Fitting a nanobody to the GIY-YIG domain of UvrC

The chemical problem at this site is that hydrophobic side chains, charged groups and exposed backbone lie close together, so a binder has to cover the greasy parts without stranding the polar ones away from water. The target is the GIY-YIG domain of UvrABC system protein C from Methanococcoides burtonii, and the binder is a 117-residue nanobody. All structures and outcomes here are computed, and none has been tested by experiment.

Target sequence: ELPGVYLMKDISDNIIYIGKAKSLKKRVSQYFQSSKNHSSKTRAMVRKIADVDYIVTESEVAALILEANLVKKNRPHYNI

Starting nanobody: DVQLVESGGGVVQPGGSLRLSCVASGYTSGLILYGWYRQAPGKEREKVAHINTLGNTNYADSAKGRFTISRDESKNTVYLQMNSLRPEDTAAYYCRATSGYFLVKYWGQGTLVTVSS

Backbone model:
């Protein structure tokens, strides 16, 4: 319901992952559900998350564009 | 809505210990991440420790080996056990909780910790 971009940050305030979602509420909460089958890379990332910021966008297309620009600018560790 | 209330601060000598508590109330089912922050006079607020709902913990370099964050889910309470306290630990300590459901962050009012002889 709220499309946008989320920014995962570690305890030192470094951006470690940037993602987009059709529903920010749903996507962000899913990372912290014990019942989800996360890859070892995702589990390592989740252990380091100390903060989550987000930017609500007008559309999914706007979220896609913003996410691409932010990934290029920040080159977060977990965006490979 | 979520409210956070910290307690357990006080005055302690170097080498001493304190246990801070943060009780969360209100609509707490959506919370995904809890943290302790501190702000010393004349300094920026800094992250000290965090714990998520999966039990993962992380600590700032200044806290590693001396502080332990923990959570009691049944009491909606997060703790910061602070050992081997030093004068540089003197600060206002703040609890913070992040809601994945509301996409917001909640702060407590803070509790003062003074480490001096």
């Amino acid at each position: 319901e709220l499309p946008g971009v989320y920014l995962m940050k570690d305890i030192s305030d470094n951006i470690i992952y940037i993602g987009k979602a059709k529903s920010l509420k749903k996507r962000v909460s899913q990372y912290f559900q014990s019942s989800k089958n996360h890859s070892s890379k995702t589990r390592a990332m989740v252990r380091k998350i100390a903060d989550v910021d987000y930017i609500v966008t007008e559309s999914e297309v706007a979220a896609l564009i913003l996410e691409a620009n932010l990934v290029k600018k920040n080159r977060p560790h977990y965006n490979i | 809505d979520v409210q956070l209330v910290e307690s357990g601060g006080g005055v302690v000598q170097p080498g001493g210990s304190l246990r801070l508590s943060c009780v969360a109330s209100g609509y707490t089912s959506g919370l995904i991440l809890y943290g302790w922050y501190r702000q010393a006079p004349g300094k920026e607020r800094e992250k000290v420790a965090h714990i998520n709902t999966l039990g993962n913990t992380n600590y700032a370099d200044s806290a590693k080996g001396r502080f332990t964050i923990s959570r009691d889910e049944s009491k909606n309470t997060v703790y910061l056990q602070m050992n081997s306290l030093r004068p540089e630990d003197t600060a206002a300590y703040y609890c913070r909780a992040t809601s994945g459901y509301f996409l917001v962050k909640y702060w407590g009012q803070g509790t003062l910790v003074t480490v001096s002889s």

Numbering is sequential along each chain and follows no antibody scheme. In the starting model, the binder's CDR1 and CDR2 cover target Phe32 and the stretch from Arg47 to Ala50. CDR3 meets the target strand carrying Asp51, Asp53 and Tyr54, while framework Lys47 reaches the target loop around Ile11. Each variant is made from the best design so far, the incumbent, and compared with it.

1. N52M replaces a CDR2 asparagine that rests against target Phe32. In this binder, the mutation is predicted to reduce binding sharply, and the starting design stays. The variant has no reliable modelled pose, so its contacts cannot be read. One inference is that the position has room only for a short side chain.

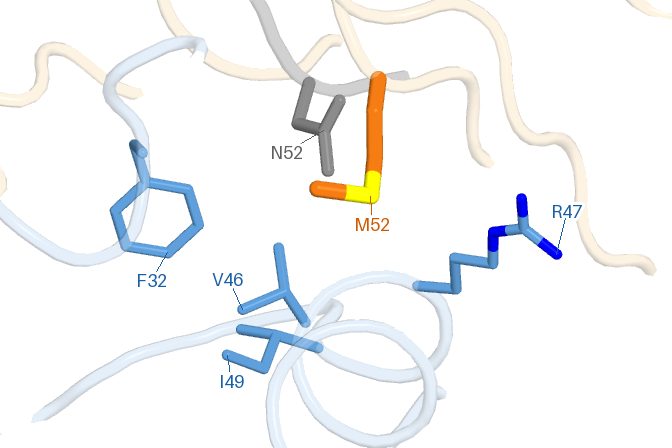
N52M near target Phe32, Val46, Arg47 and Ile49, with the old side chain gray, the new one orange and the target residues blue. Throughout, dashed lines are the polar contacts of just the one model drawn; the text goes by what most predictions agree on, which may be fewer bonds.

2. I32P changes a CDR1 isoleucine that also lies against target Phe32. With I32P in place, the target is expected to be engaged less well than by the incumbent. Proline keeps that contact, and binder His50 gains a hydrogen bond to the backbone of target Arg47, but binder Lys47 loses its salt bridge to target Asp51. Proline may constrain the loop unfavorably.

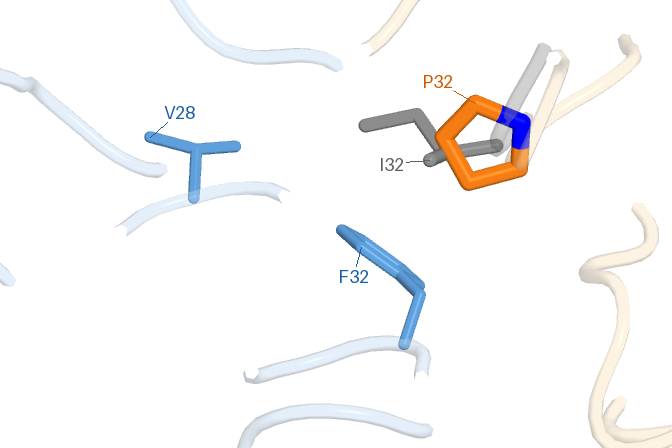
I32P beside target Val28 and Phe32.

3. Y59I exchanges a CDR2 tyrosine that only grazes target Ile11. The change is predicted to be neutral for binding and is not kept. Isoleucine makes equally faint contact, which suggests that the position is too peripheral for the ring to matter.

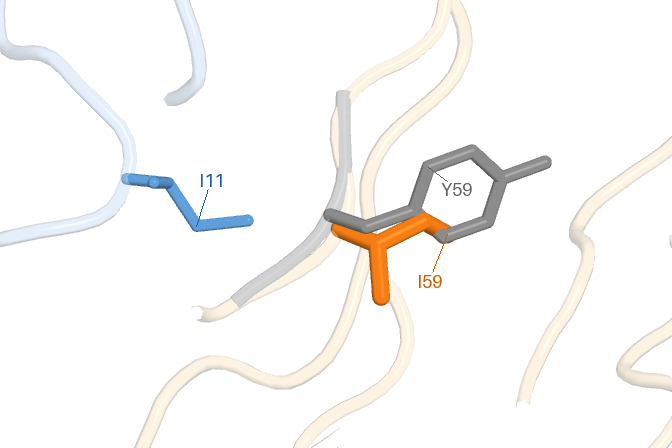
Y59I beside target Ile11.

4. R96H replaces the CDR3 arginine that forms a salt bridge with target Asp51. If this mutation is made, binding is expected to be poorer, so arginine stays. Histidine, shorter and mostly uncharged, scarcely reaches the aspartate. The cost could come from the lost ion pair in this setting or from an awkwardly placed polar ring, and this variant cannot separate the two.

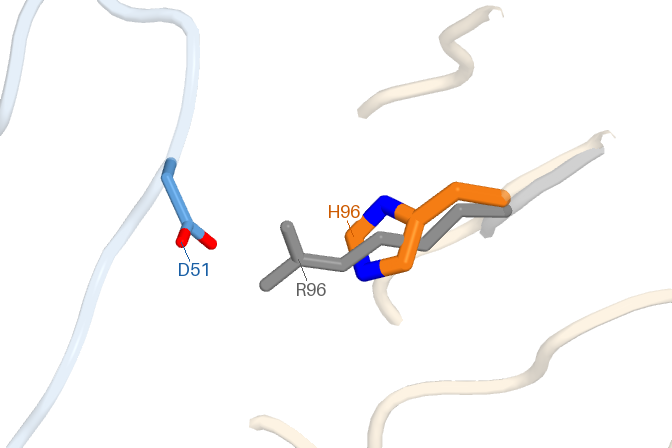
R96H beside target Asp51.

5. Y101K alters a CDR3 tyrosine that brushes target Lys25 and Ser29. The variant is predicted to bind about as well as the incumbent, which stands. The lysine finds no lasting partner, and binder Lys47 loses its bridge to target Asp51. Apparently neither that bridge nor the tyrosine's light touch contributes much here.

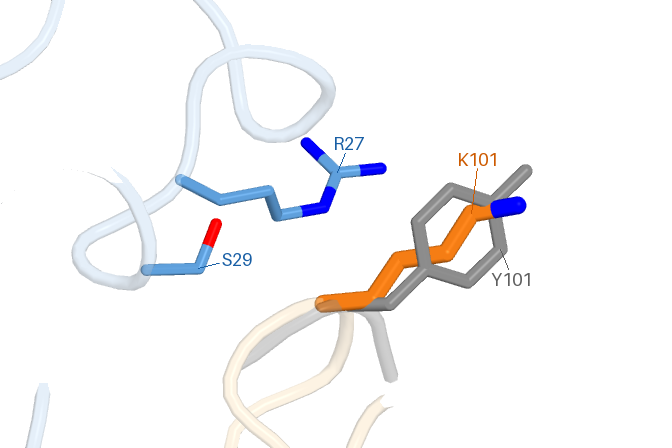
Y101K with target Arg27 and Ser29.

6. L103Q changes a CDR3 leucine that nestles against target Leu24, Lys25 and Tyr54 and hydrogen-bonds through its backbone to that tyrosine. Upon L103Q, the complex is predicted to form as readily as before, and leucine stays. Glutamine retains the packing with Leu24 and Tyr54, while binder Ser99 takes over the backbone bond. Binder His50 gains a bond to the backbone of target Arg47, and binder Lys47 parts from target Asp51. These exchanges may roughly cancel.

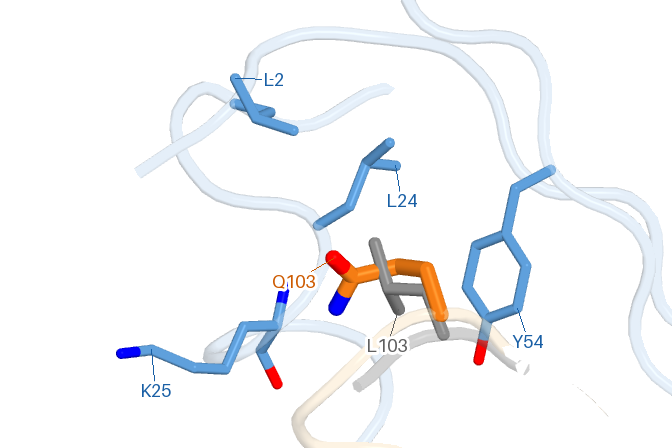
L103Q among target Leu2, Leu24, Lys25 and Tyr54.

7. Y59L returns to the binder tyrosine at the fringe of target Ile11. In this binder, the mutation does not alter predicted binding and is set aside. Leucine skims Ile11 just as isoleucine does, so side-chain shape seems to count for little at this edge.

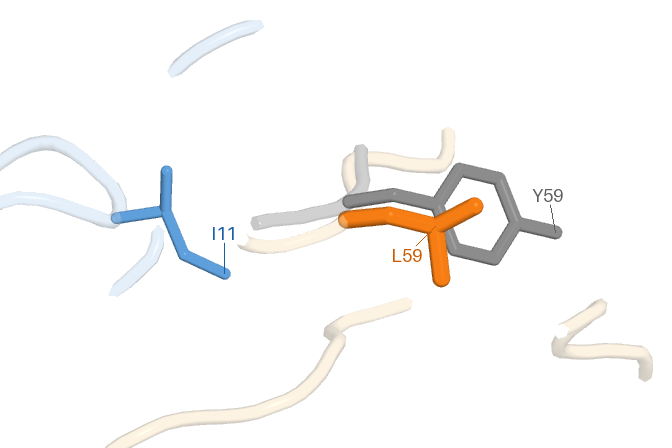
Y59L beside target Ile11.

8. L103Y puts an aromatic ring in place of the binder leucine that touches target Leu24, Lys25 and Tyr54. With L103Y in place, the target is expected to be engaged about as well as by the incumbent, which remains. The new tyrosine lies against Tyr54 alone, without the backbone bond, and binder His50 and Lys47 shift as they do with glutamine. Aromatic contact may make up for the narrower coverage.

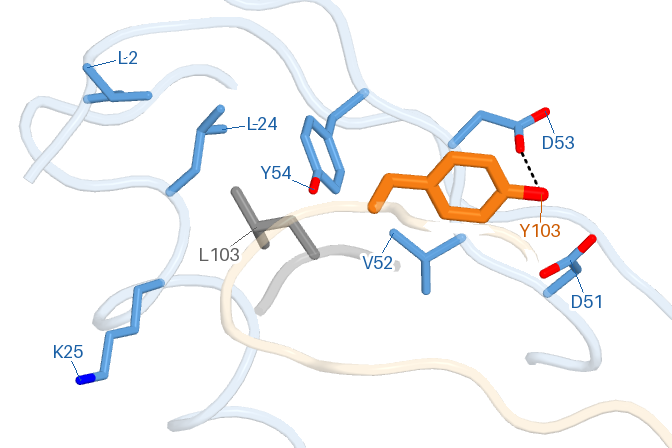
L103Y with target Leu2, Leu24, Lys25 and Asp51 through Tyr54.

9. T53I replaces a CDR2 threonine that makes marginal contact with target Phe32. The change is predicted to hurt binding and is dropped. Isoleucine actually settles against the ring, so the contacts do not explain the loss. Perhaps the threonine hydroxyl helps to shape or solvate the loop.

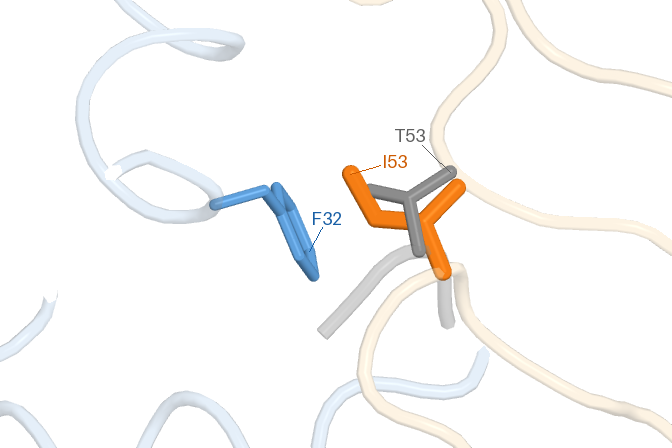
T53I beside target Phe32.

10. L54I moves the branch point of a CDR2 side chain that contacts target Phe32 and Ser34. If it is made, binding is expected to be poorer, and leucine is retained. Isoleucine holds Phe32 but loses Ser34, although binder His50 gains the bond to the backbone of target Arg47. Branching nearer the main chain probably fits this surface less well.

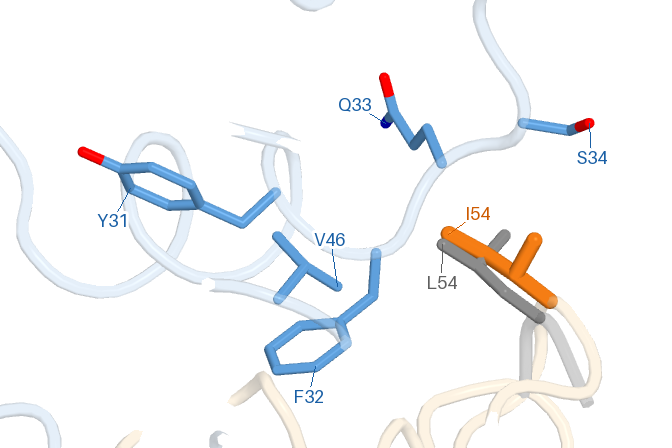
L54I with target Tyr31, Phe32, Gln33, Ser34 and Val46.

11. N56D puts a negative charge where a CDR2 asparagine leans on target Arg47. The variant is predicted to bind about as well as the incumbent and is not adopted. Aspartate keeps that contact and adds a salt bridge to target Arg43. Surface ion pairs often do little more than repay the cost of displacing water, which may be the case here.

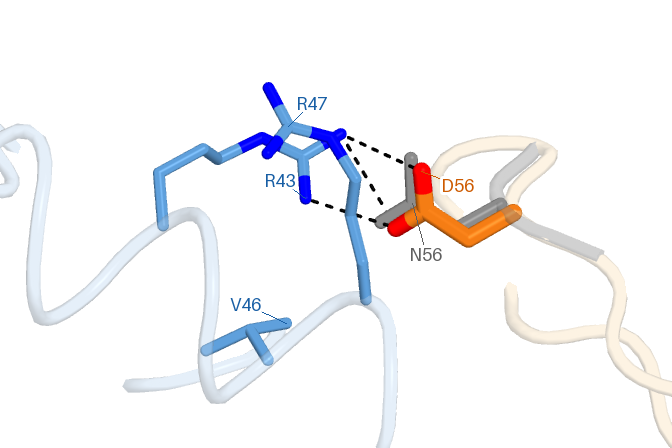
N56D near target Arg43, Val46 and Arg47.

12. L103M substitutes an unbranched side chain for the binder leucine on target Leu24, Lys25 and Tyr54. Upon L103M, the complex is predicted to form more readily, and this variant becomes the incumbent. Methionine keeps those partners and extends to target Leu2, although the backbone bond to Tyr54 goes, as does the bridge from binder Lys47 to target Asp51. A flexible, nonpolar chain plausibly follows this patch better than leucine, glutamine or tyrosine can.

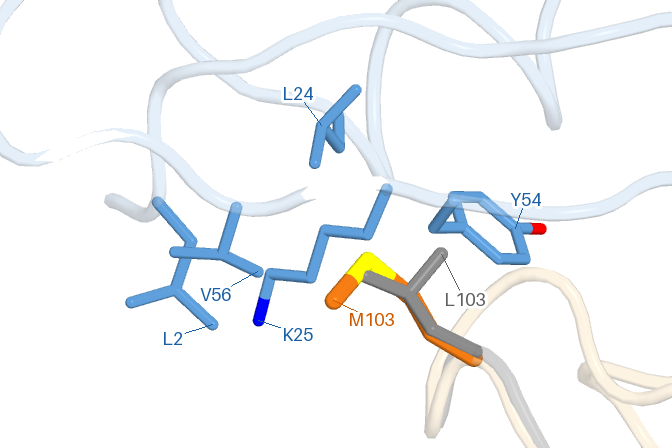
L103M among target Leu2, Leu24, Lys25, Tyr54 and Val56.

13. T98L changes a CDR3 threonine that has no persistent contact with the target. In this binder, it boosts predicted binding and is carried forward with L103M. Leucine reaches target Val52, while binder His50 and Arg96 gain hydrogen bonds to the backbone of target Arg47 and Ala50, respectively. Binder Leu33 trades target Phe32 for Ala50, and binder Met103 lets go of target Leu2. The likely benefit is nonpolar cover for the strand, together with better seating of the neighboring residues.

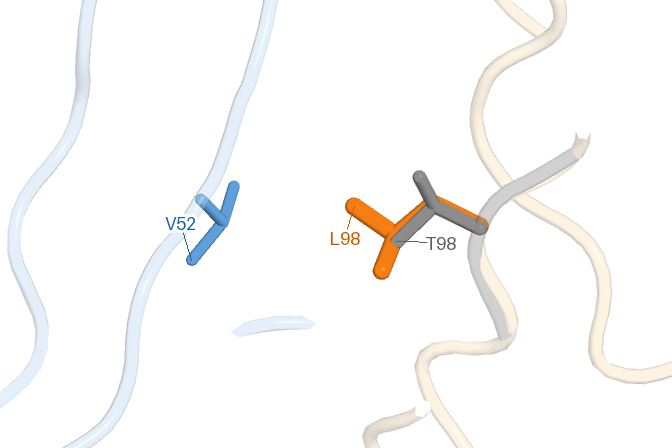
T98L beside target Val52.

14. L33G removes a CDR1 side chain that now sits against target Ile49 and Ala50. With L33G in place, the target is predicted to be engaged better than by the incumbent, so it joins T98L/L103M. Glycine itself makes no stable contact. Binder His50 leaves target Ile49 and swaps its bonds to the backbone of target Arg47 and Ile49 for one to that of Ala50. Binder Asn58 picks up target Ile11 and a bond to the Arg47 backbone. Removing bulk may let CDR2 settle more comfortably.

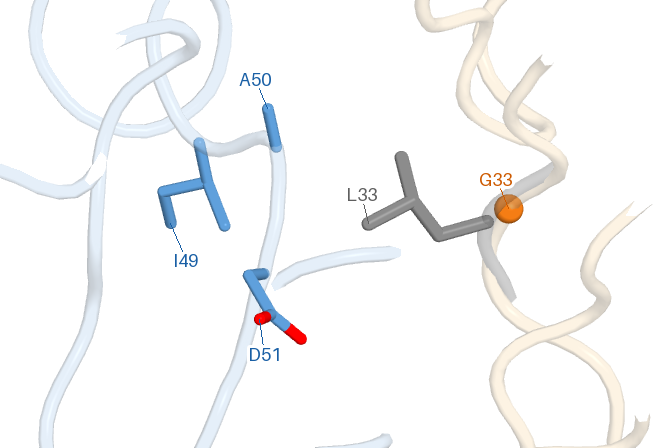
L33G near target Ile49, Ala50 and Asp51.

15. H50R replaces the CDR2 histidine that now touches target Ala50 and hydrogen-bonds to its backbone. The change is predicted to hurt binding severely, and the incumbent stands. No dependable pose emerges, so any explanation is tentative. A long, charged side chain probably cannot fit where the compact ring meets the target's main chain.

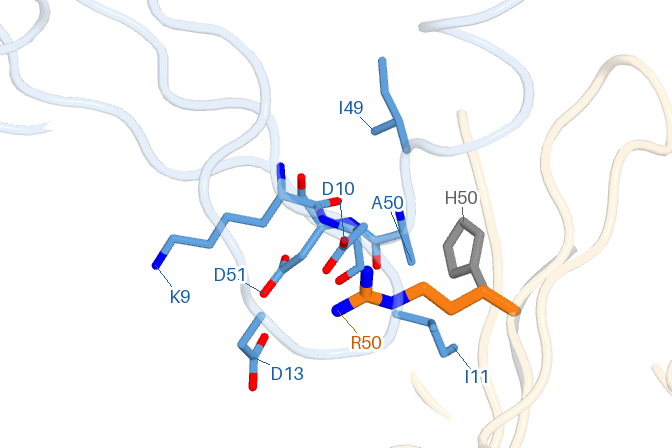
H50R laid onto the earlier design's pose, with target Asp10, Ile11, Asp13, Ile49, Ala50 and Asp51.

16. N52R changes the binder asparagine that lies against target Phe32 and, in this incumbent, bonds to the backbone of target Val46. If it is made, binding is expected to be far poorer, so asparagine stays. The model cannot place this variant with confidence. Methionine and arginine differ in charge but are both long and lack the amide, which points to size and hydrogen-bond geometry as the likely constraints.

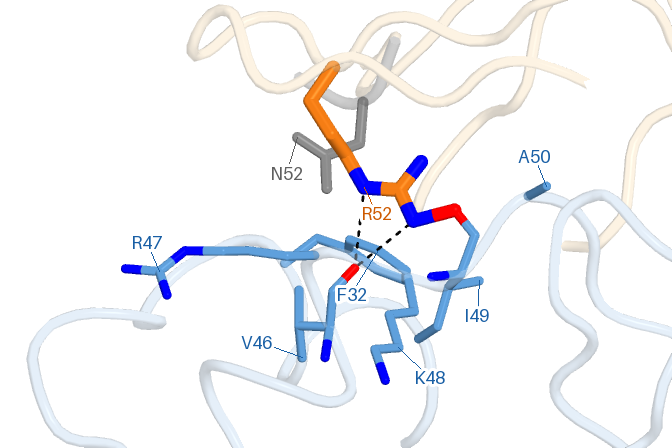
N52R with target Phe32 and Val46 through Ala50.

17. R96I replaces the binder arginine that pairs with target Asp51 and now also bonds to the backbone of target Ala50. The variant is predicted to bind about as well as the incumbent and is not kept. Isoleucine has no sustained target contact. Binder Lys47 gives up target Asp13 and the Asp10 backbone and bonds to the Ala50 backbone instead, which may compensate. The arginine thus looks dispensable here, though R96H was made in a different background and is not directly comparable.

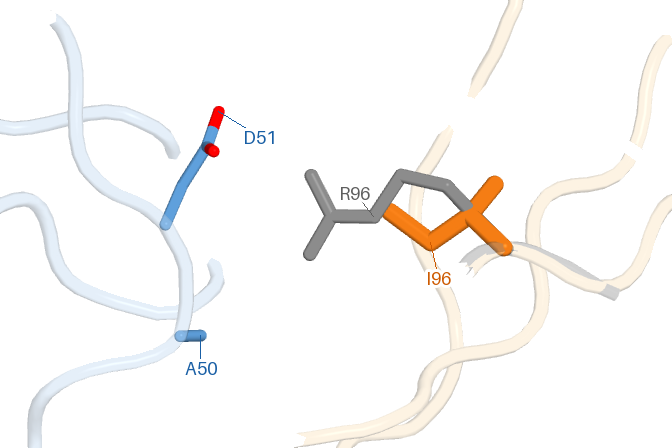
R96I beside target Ala50 and Asp51.

The best design overall is L33G/T98L/L103M, which has a confidently modelled interface and is predicted to bind far better than the starting nanobody.

Final sequence: DVQLVESGGGVVQPGGSLRLSCVASGYTSGLIGYGWYRQAPGKEREKVAHINTLGNTNYADSAKGRFTISRDESKNTVYLQMNSLRPEDTAAYYCRALSGYFMVKYWGQGTLVTVSS

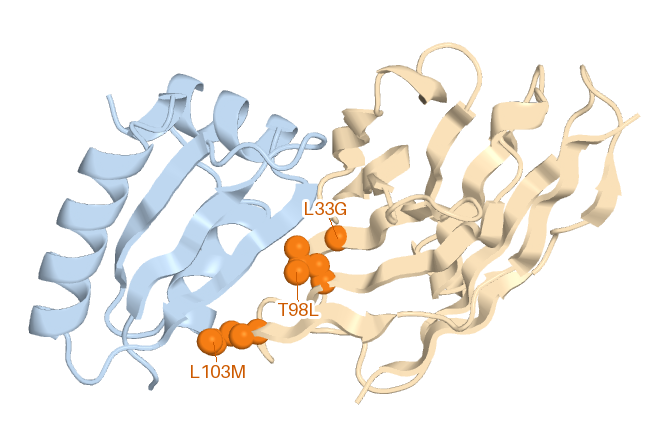
The whole final complex, with the target pale blue, the binder pale orange and the mutations L33G/T98L/L103M marked by orange spheres.

The predictions favor a binder that meets this target's exposed backbone with compact polar side chains. Binder His50, Asn52 and Asn58 hydrogen-bond to the main chain of target Ala50, Val46 and Arg47, respectively, and glycine at binder position 33 appears to give them room. Beside them, binder Ile32 and Leu54 supply aliphatic cover for target Phe32.

In CDR3, the models favor nonpolar side chains with enough reach. Binder Met103 spans target Leu24, Lys25 and Tyr54, and binder Leu98 lies along the strand, against target Asp51 in the final complex. Positive charges complement the nearby acids: binder Lys105 pairs with target Asp51 and Asp53, binder Arg96 with target Asp51, and binder Lys47 with target Asp13. Neither lysine was varied, however, and isoleucine can replace the arginine in the final background.

The predictions argue against long side chains at binder positions 50 and 52 above all, and also against proline at 32, isoleucine at 53 or 54, and histidine at 96. Binder positions 56, 59 and 101 tolerate the mutations tried without benefiting from them. An added contact or salt bridge does not by itself improve predicted binding, so each side chain is best judged together with its effect on its neighbors.